# Side-chain substitutions in a nanobody directed at a CopG-domain protein

The site on this ribbon-helix-helix CopG domain-containing protein poses a mixed chemical problem: its helices display aromatic and aliphatic side chains beside several carboxylates. A binder has to cover nonpolar surface while compensating polar groups for any water they lose.

Target sequence: MDATIETISKTLGIKKSELIENGMQAYLKNEKRRLNSEIIDIFSKYDVDSLEEFDEKINKRKLGETETFDDFTRLDHLLDRRDKIDSLLREI

Starting nanobody (VHH): EVQLVESGGGLVQPGRSLTLSCAASGFSVSNAPGGWYRQAPGKQRELVAAIGKRLIIYADSVKGRFTISRDNAKNSIYLQMNSLRPEDTALYYCAAVPQDTGEKYWGQGTQVTVSS

The predicted pose of the binder on its target:
């Protein structure tokens, strides 16, 4: 039996609107947690605890040129996506 | 088709300025991280500057002298190079990572030679 919004709502006694809202919040919060973990992984690679330290250390550390740009682009993407998720969480 | 075409290189005297341009086609530079690399003869390619949506970084050797920027209307990335030194002599490459593909693309390079 496929679980649907209707089936879950009936089985657990939760309003459909509440299920949808809580589900969206849970998805966004879980995605934020995943993004933060990836950001921490990059920070650990450069032995930093913050974006400010990252900026200072990336300029001083001799890394392969391709690897440094790849880490930069990934970090930039993660930060941008996290900001978008935070904005969405404020609206729902 | 994604393409990056560099221009603006040349022979200049130390202390002078040049502006490098990287014209992009096949994607929008407004949301694509981009950067400038350089490679001197016999040396490894090194990152000079990078620009993303949130971040801008520079190599220590060019900080305060070079400025990376983006012009969304011309779909281009620029590198303003001031106070040029002989050690800035290199082939300069543009790179970008379009959001749609996630793949890194390179230009063919433009030569900058700083010599008295």
């Amino acid at each position: 039996m496929d679980a649907t919004i209707e089936t879950i709502s009936k089985t657990l006694g939760i309003k459909k609107s509440e299920l949808i809202e809580n589900g969206m919040q849970a998805y966004l919060k879980n995605e934020k947690r995943r993004l933060n973990s990836e950001i921490i992984d990059i920070f650990s690679k450069y032995d930093v605890d913050s974006l400010e330290e990252f900026d200072e250390k990336i300029n001083k550390r001799k890394l392969g040129e391709t690897e440094t740009f790849d880490d930069f682009t990934r970090l930039d993407h993660l930060l941008d996506r996290r900001d978008k998720i935070d904005s969405l969480l404020r609206e729902i | 088709e994604v393409q990056l075409v560099e221009s603006g290189g040349g022979l200049v005297q130390p202390g002078r300025s040049l502006t490098l341009s990287c014209a992009a086609s096949g994607f929008s530079v407004s949301n694509a991280p981009g950067g400038w690399y350089r490679q001197a003869p016999g040396k490894q390619r090194e990152l000079v500057a990078a620009i993303g949506k949130r971040l801008i970084i520079y190599a220590d050797s060019v900080k305060g002298r070079f400025t990376i920027s983006r012009d969304n209307a011309k779909n281009s990335i620029y590198l303003q190079m001031n106070s040029l030194r002989p050690e800035d002599t290199a082939l300069y490459y543009c790179a970008a990572v379009p959001q749609d593909t996630g793949e890194k693309y390179w230009g063919q390079g433009t030569q900058v030679t700083v010599s008295s």

All structures and outcomes here are computed predictions, untested by experiment. Numbering is sequential along each chain and follows no antibody scheme. Each step mutates the baseline, the best design so far.

## Step 1: G34V+G52Q+K53R

As a result of G34V+G52Q+K53R, much predicted affinity is lost. In the baseline, Gly34 (CDR1) and Gly52 (CDR2) only graze the target, while Lys53 pairs with target Asp80. The variant has no reliable pose, so crowding at the former glycines is only a possible cause.

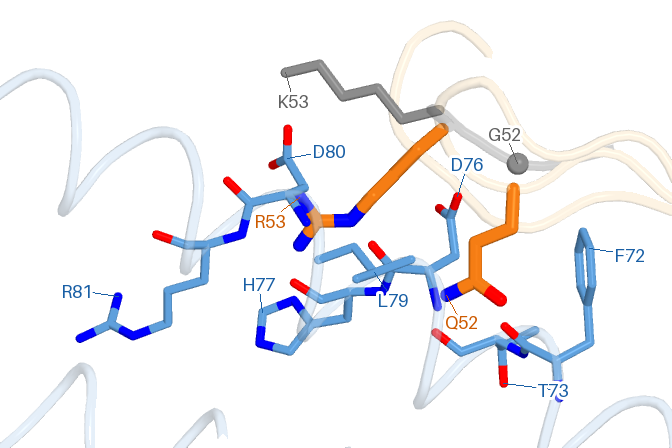
G52Q and K53R overlaid on the earlier pose near target Phe72, Asp76 and Asp80, with old side chains gray, new ones orange and target residues blue. In every panel, a dashed line is a polar contact in that particular model; a bond that most other predictions lack is treated as absent in the text.

## Step 2: I56T+Q99R

Under I56T+Q99R, predicted affinity goes up. In CDR3, Gln99 has no stable partner, whereas Arg99 forms salt bridges with target Asp76 and Asp80 and lies against His77. Binder position 56 stays peripheral, so charge pairing is the likelier source of the gain. Both mutations enter the baseline.

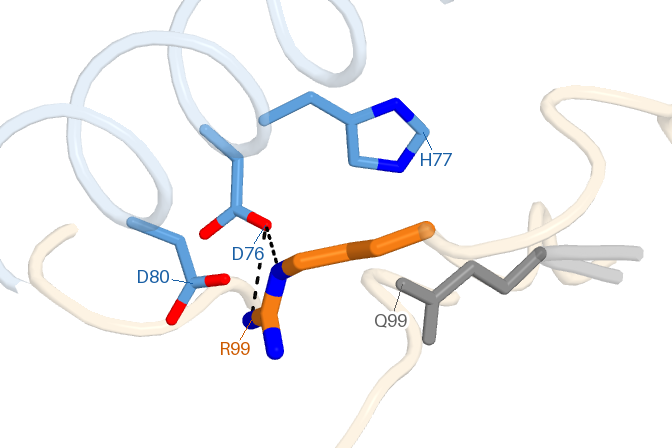
Q99R with target Asp76, His77 and Asp80.

## Step 3: R99H+K104N

Following R99H+K104N, the target is expected to be bound worse than by the baseline. His99, shorter and mostly neutral, loses the arginine's contacts. Asn104 in CDR3 still meets target Phe69 but gives up the salt bridge to Asp70. Either loss of charge could contribute.

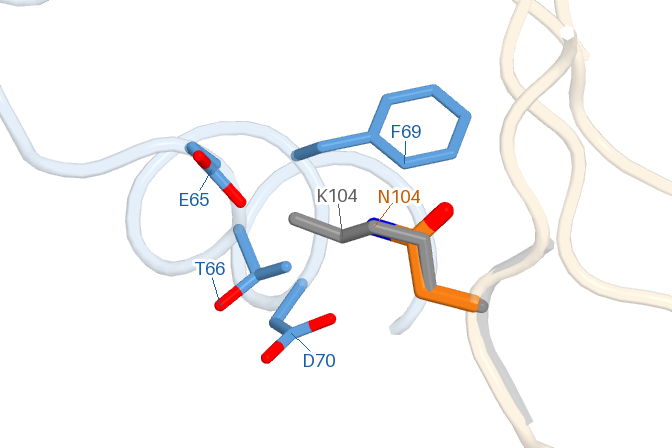
K104N near target Phe69 and Asp70, with the old binder overlaid on the new pose.

## Step 4: G52V+I57H+A95V

With G52V+I57H+A95V present, the binder's modelled hold loosens sharply. In the baseline, Ile57 (CDR2) rests on target Ile58, Asn59 and Phe72, and Ala95 (CDR3) on target Phe69. No dependable complex emerges. As in step 1, binder Gly52 is replaced, which suggests little room there.

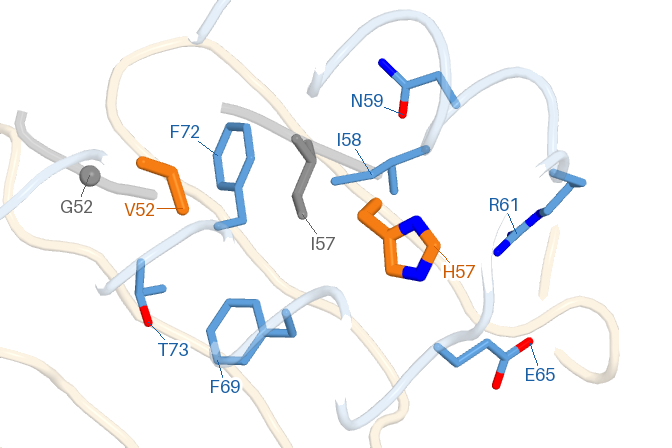
I57H and G52V with target Ile58, Asn59 and Phe72.

## Step 5: G34F+R54I

G34F+R54I, placed in the baseline, leaves predicted binding about where it was. Phe34 only brushes target Phe69. Ile54 (CDR2) gives up the salt bridge to target Asp83, but escapes the like charge of Arg82 and contacts Leu79 and Asp80. These effects may cancel, and neither mutation is kept.

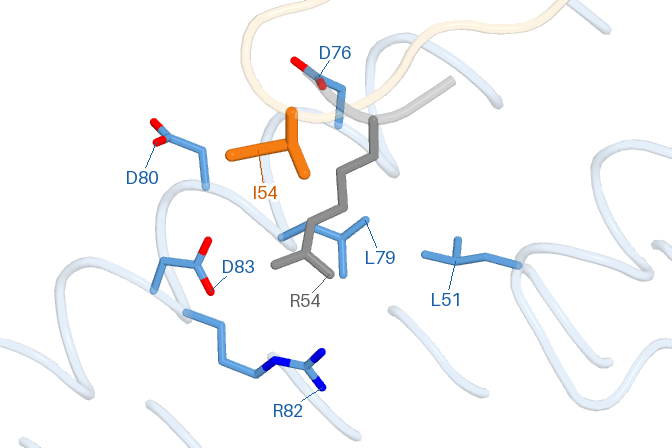
R54I with target Leu79, Asp80, Arg82 and Asp83.

## Step 6: K53R+L55F

For K53R+L55F, the prediction is that binding deteriorates. Arg53 preserves the lysine's salt bridges to target Asp80 and Asp83. Phe55 (CDR2) stays among target Leu51, Phe54 and Phe72, exchanging Asp55 for Leu75. Such similar contacts do not explain the loss.

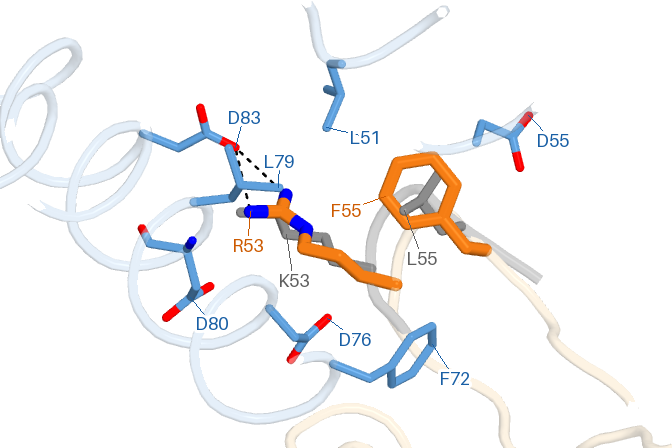
L55F and K53R with target Leu51, Phe72, Asp80 and Asp83.

## Step 7: R54N+A95Q

As a result of R54N+A95Q, computed affinity is lost. Arg54 reaches target Leu51 and Asp83, whereas the shorter Asn54 hardly engages the surface. Gln95 retains contact with target Phe69, but binder Lys104 loses its own. A polar amide may suit that ring poorly.

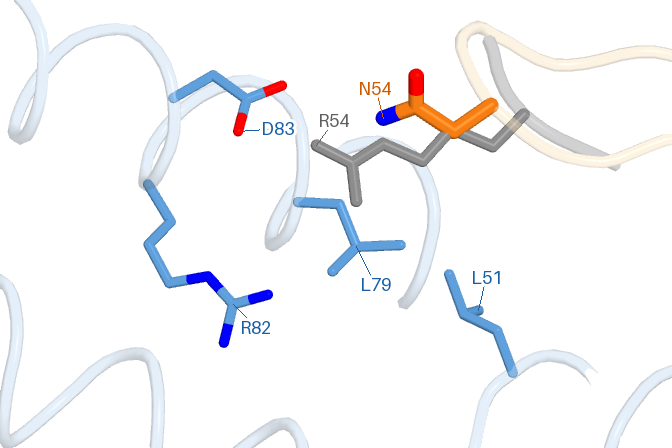
R54N with target Leu51, Leu79 and Asp83.

## Step 8: A50L+I57Y+A59R

Under A50L+I57Y+A59R, all in CDR2, predicted affinity holds roughly steady. Leu50 covers target Phe69 and Phe72 as alanine does, and Tyr57 trades target Asn59 for Thr68. Arg59 gains a salt bridge to target Glu65, perhaps offset by the loss of the one between binder Lys104 and target Asp70. The baseline is unchanged.

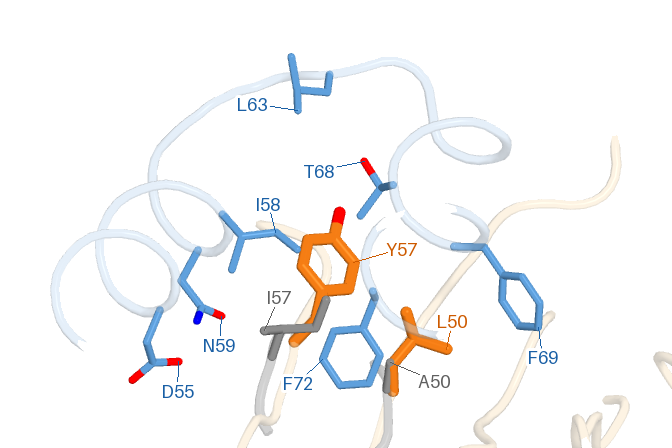
I57Y and A50L with target Ile58, Thr68, Phe69 and Phe72.

## Step 9: P33V+R99L

Following P33V+R99L, the target is predicted to be bound less well than by the baseline. Leu99 still touches target His77 but cannot pair with Asp76 or Asp80, a plausible cost. In CDR1, Val33 also leaves the proline's contacts with target Asp76 and His77 for Phe69 and Phe72.

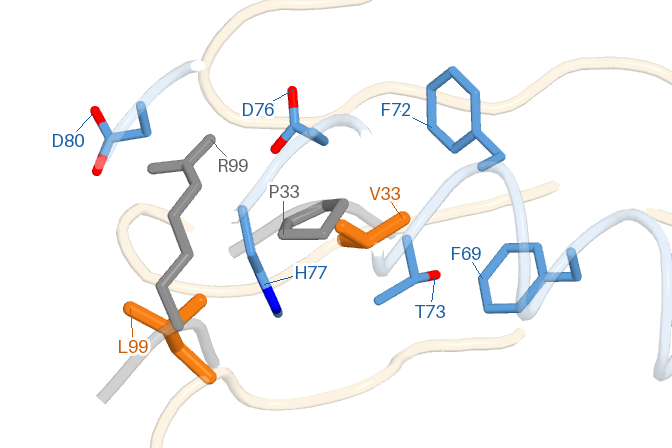
P33V and R99L with target Thr73, Asp76, His77 and Asp80.

## Step 10: P33V+K53H

Provided P33V+K53H is present, the binder's hold is expected to loosen. His53 hydrogen-bonds to target Asp83 but lacks the lysine's salt bridges. As in step 9, target His77 loses its contact with binder position 33 and its hydrogen bond to the backbone of binder Val97. Either mutation may be responsible.

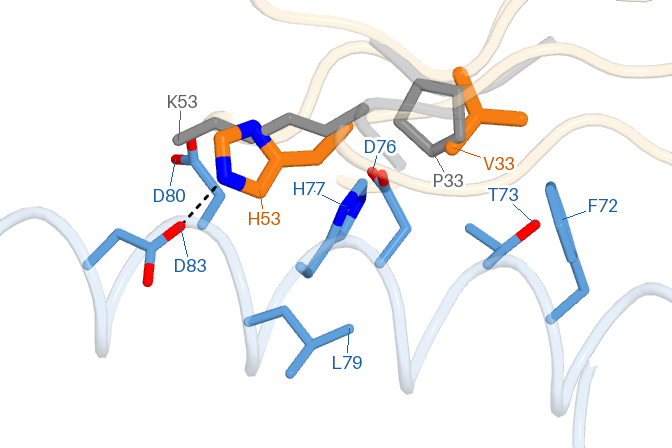
P33V and K53H with target His77, Asp80 and Asp83.

## Step 11: L55R+A95D

L55R+A95D, placed in the baseline, shifts predicted binding unfavorably. Arg55 gains salt bridges to target Asp55 and Asp76 but loses the leucine's contact with Phe54. Asp95 sets a carboxylate against target Phe69. The cost of desolvating charges beside nonpolar residues may outweigh the new pairings.

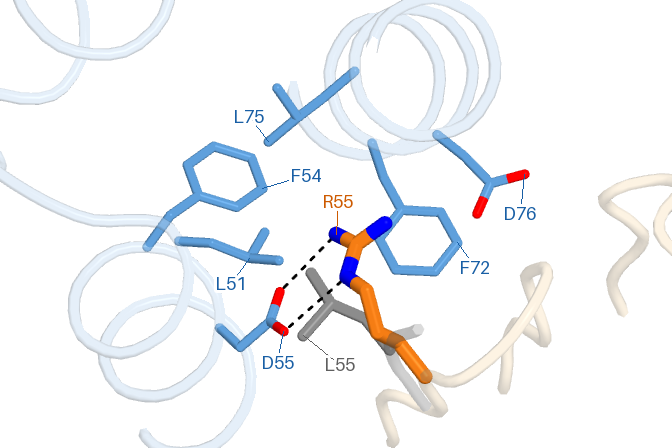
L55R with target Phe54, Asp55, Phe72 and Asp76.

## Step 12: I57M+K104A

For I57M+K104A, modelled binding holds about steady, and neither mutation is retained. Met57 keeps the isoleucine's contacts with target Ile58 and Phe72. Ala104 loses both target Phe69 and Asp70, so the lysine appears dispensable unless the methionine compensates.

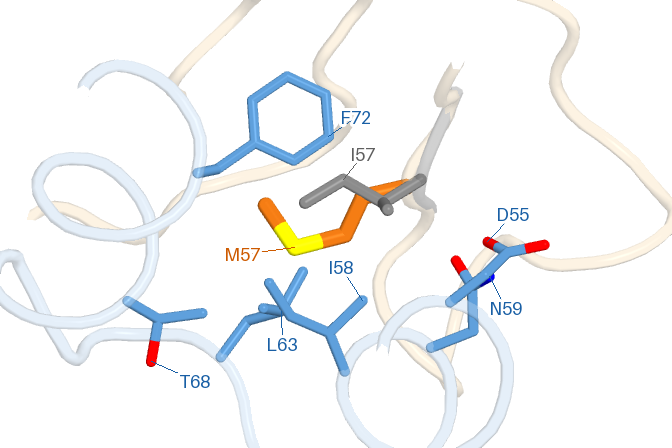
I57M with target Ile58, Thr68 and Phe72.

## Step 13: G52A+R99Q

As a result of G52A+R99Q, predicted affinity falls steeply, and no credible pose remains. Gln99 removes the charge that pairs with target Asp76 and Asp80, yet the starting design docks with that same glutamine. Suspicion therefore falls on binder Ala52: even a methyl group may be too much near target Phe72 and Asp76.

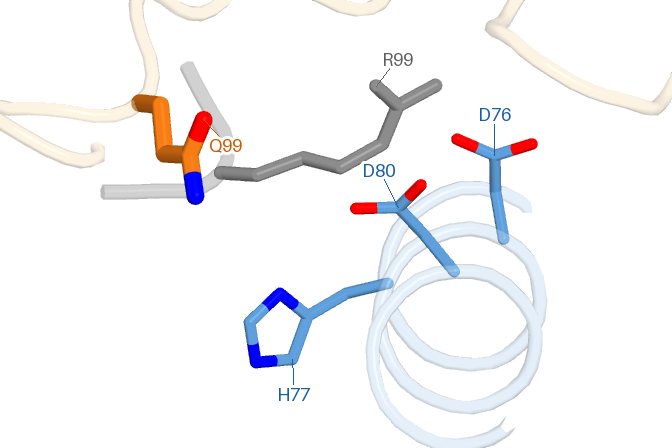
R99Q with target Asp76, His77 and Asp80.

## Step 14: G35K+A50L+K53Y

Under G35K+A50L+K53Y, computed affinity goes far down, and the binder cannot be placed reliably. Tyr53 removes the charge facing target Asp80 and Asp83, while Lys35 (CDR1) adds a long, charged chain where glycine skims target Phe69. Binder Leu50 is tolerated in step 8, making these two the likelier causes.

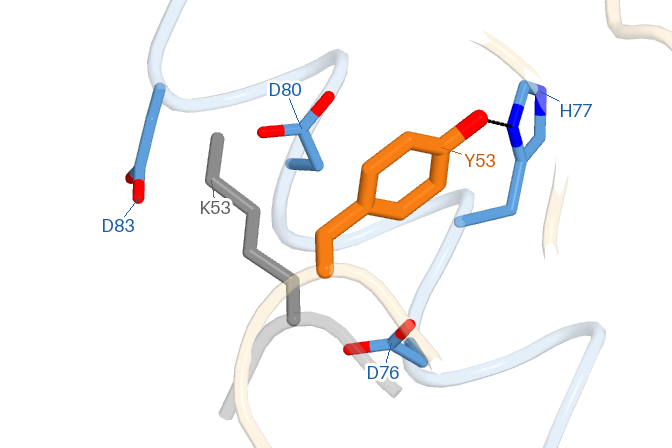
K53Y with target Asp76, Asp80 and Asp83.

## Step 15: G34F+R99Y

Following G34F+R99Y, the target is predicted to be bound better than by the baseline. Tyr99 replaces the arginine's salt bridges with a hydrogen bond to target Asp76 and lies across Asp76, His77 and Asp80, suggesting that a polar ring can substitute for charge. Phe34 makes only glancing contact with target Phe69, though an indirect contribution is possible. Both mutations are carried forward.

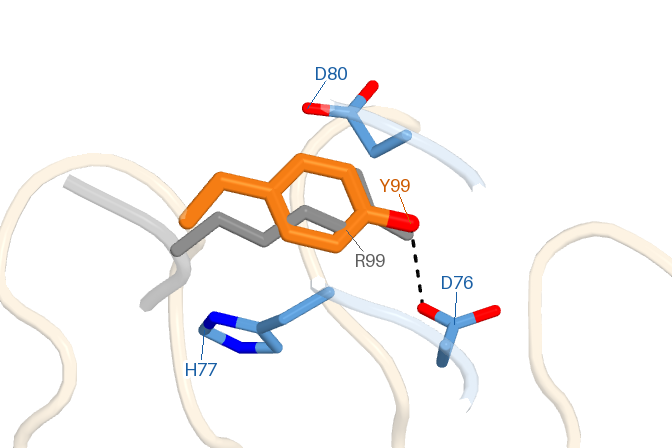
R99Y with target Asp76, His77 and Asp80.

## Step 16: R54Y+I57L+Y99R

With R54Y+I57L+Y99R present, the binder's modelled hold tightens. Tyr54 removes a positive charge near target Arg82, rests on Leu79 and Asp80, and hydrogen-bonds to their backbone and to Asp83. Leu57 adds target Leu63 to its contacts with Ile58 and Phe72, and binder Arg99 restores its salt bridges. The contributions cannot be separated, and all three mutations join the baseline.

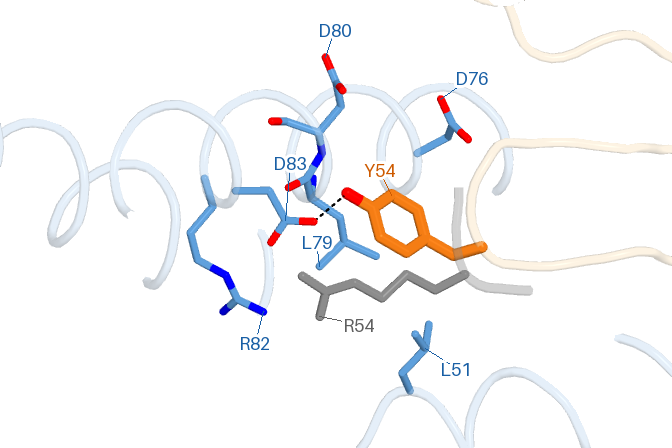
R54Y with target Leu79, Asp80, Arg82 and Asp83.

## Step 17: Y54R+L57A

Y54R+L57A, placed in the baseline, shifts computed binding unfavorably. Arg54 regains its salt bridge to target Asp83, but sits near Arg82 again and lacks the tyrosine's hydrogen bonds. Ala57 reaches target Phe72 but no longer Ile58 or Leu63. Both changes plausibly contribute, and neither is kept.

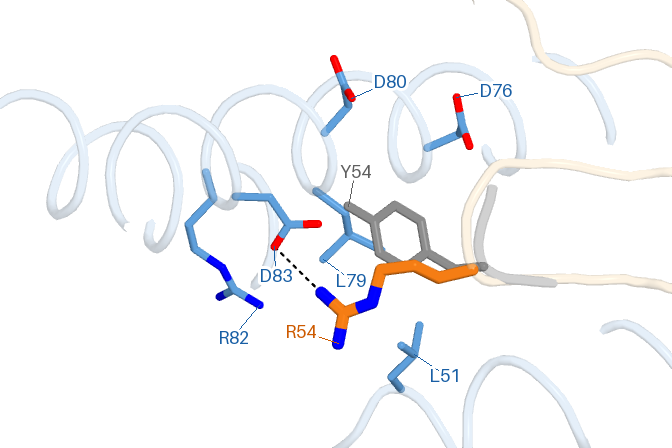
Y54R with target Leu51, Leu79, Arg82 and Asp83.

## Combined design: G34F+R54Y+I56T+I57L+Q99R

The best design is that of step 16, which has a confidently modelled interface and is predicted to bind far better than the starting nanobody.

Final sequence: EVQLVESGGGLVQPGRSLTLSCAASGFSVSNAPFGWYRQAPGKQRELVAAIGKYLTLYADSVKGRFTISRDNAKNSIYLQMNSLRPEDTALYYCAAVPRDTGEKYWGQGTQVTVSS

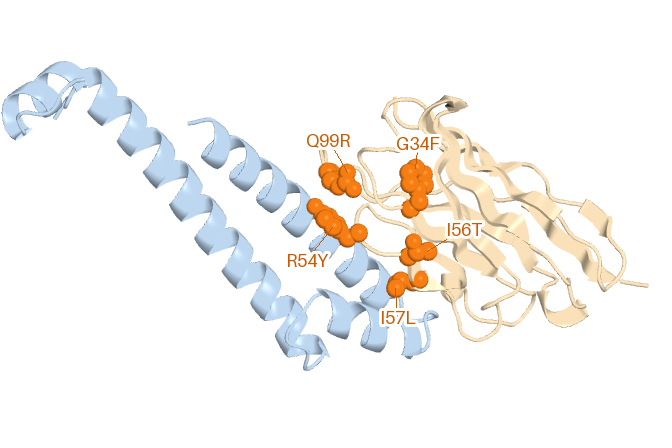
The final complex, with the target pale blue, the binder pale orange and side chains that differ from the start as orange spheres.

## What the target asks of a binder

Along the acidic helix bearing target Asp76, Asp80 and Asp83, the predictions favor lysine at binder position 53 and arginine or tyrosine at 99, with Pro33 against target Thr73 and His77. At binder position 54, close to target Arg82, they favor a neutral tyrosine that combines packing with hydrogen bonds.

On the nonpolar patch of target Leu51, Phe54, Ile58, Leu63, Phe69 and Phe72, they favor leucine at binder positions 55 and 57, supported by Tyr37, Leu47, Ala50 and Val97. Position 57 appears to tolerate other large, mostly nonpolar side chains.

The predictions argue most consistently against replacing binder Gly52. They also disfavor designs that enlarge Ala95, shorten position 57 to alanine, put lysine at 35, or put histidine or leucine at 99. Added salt bridges do not by themselves ensure a predicted gain. Because every step combines mutations, these preferences for individual residues remain inferences.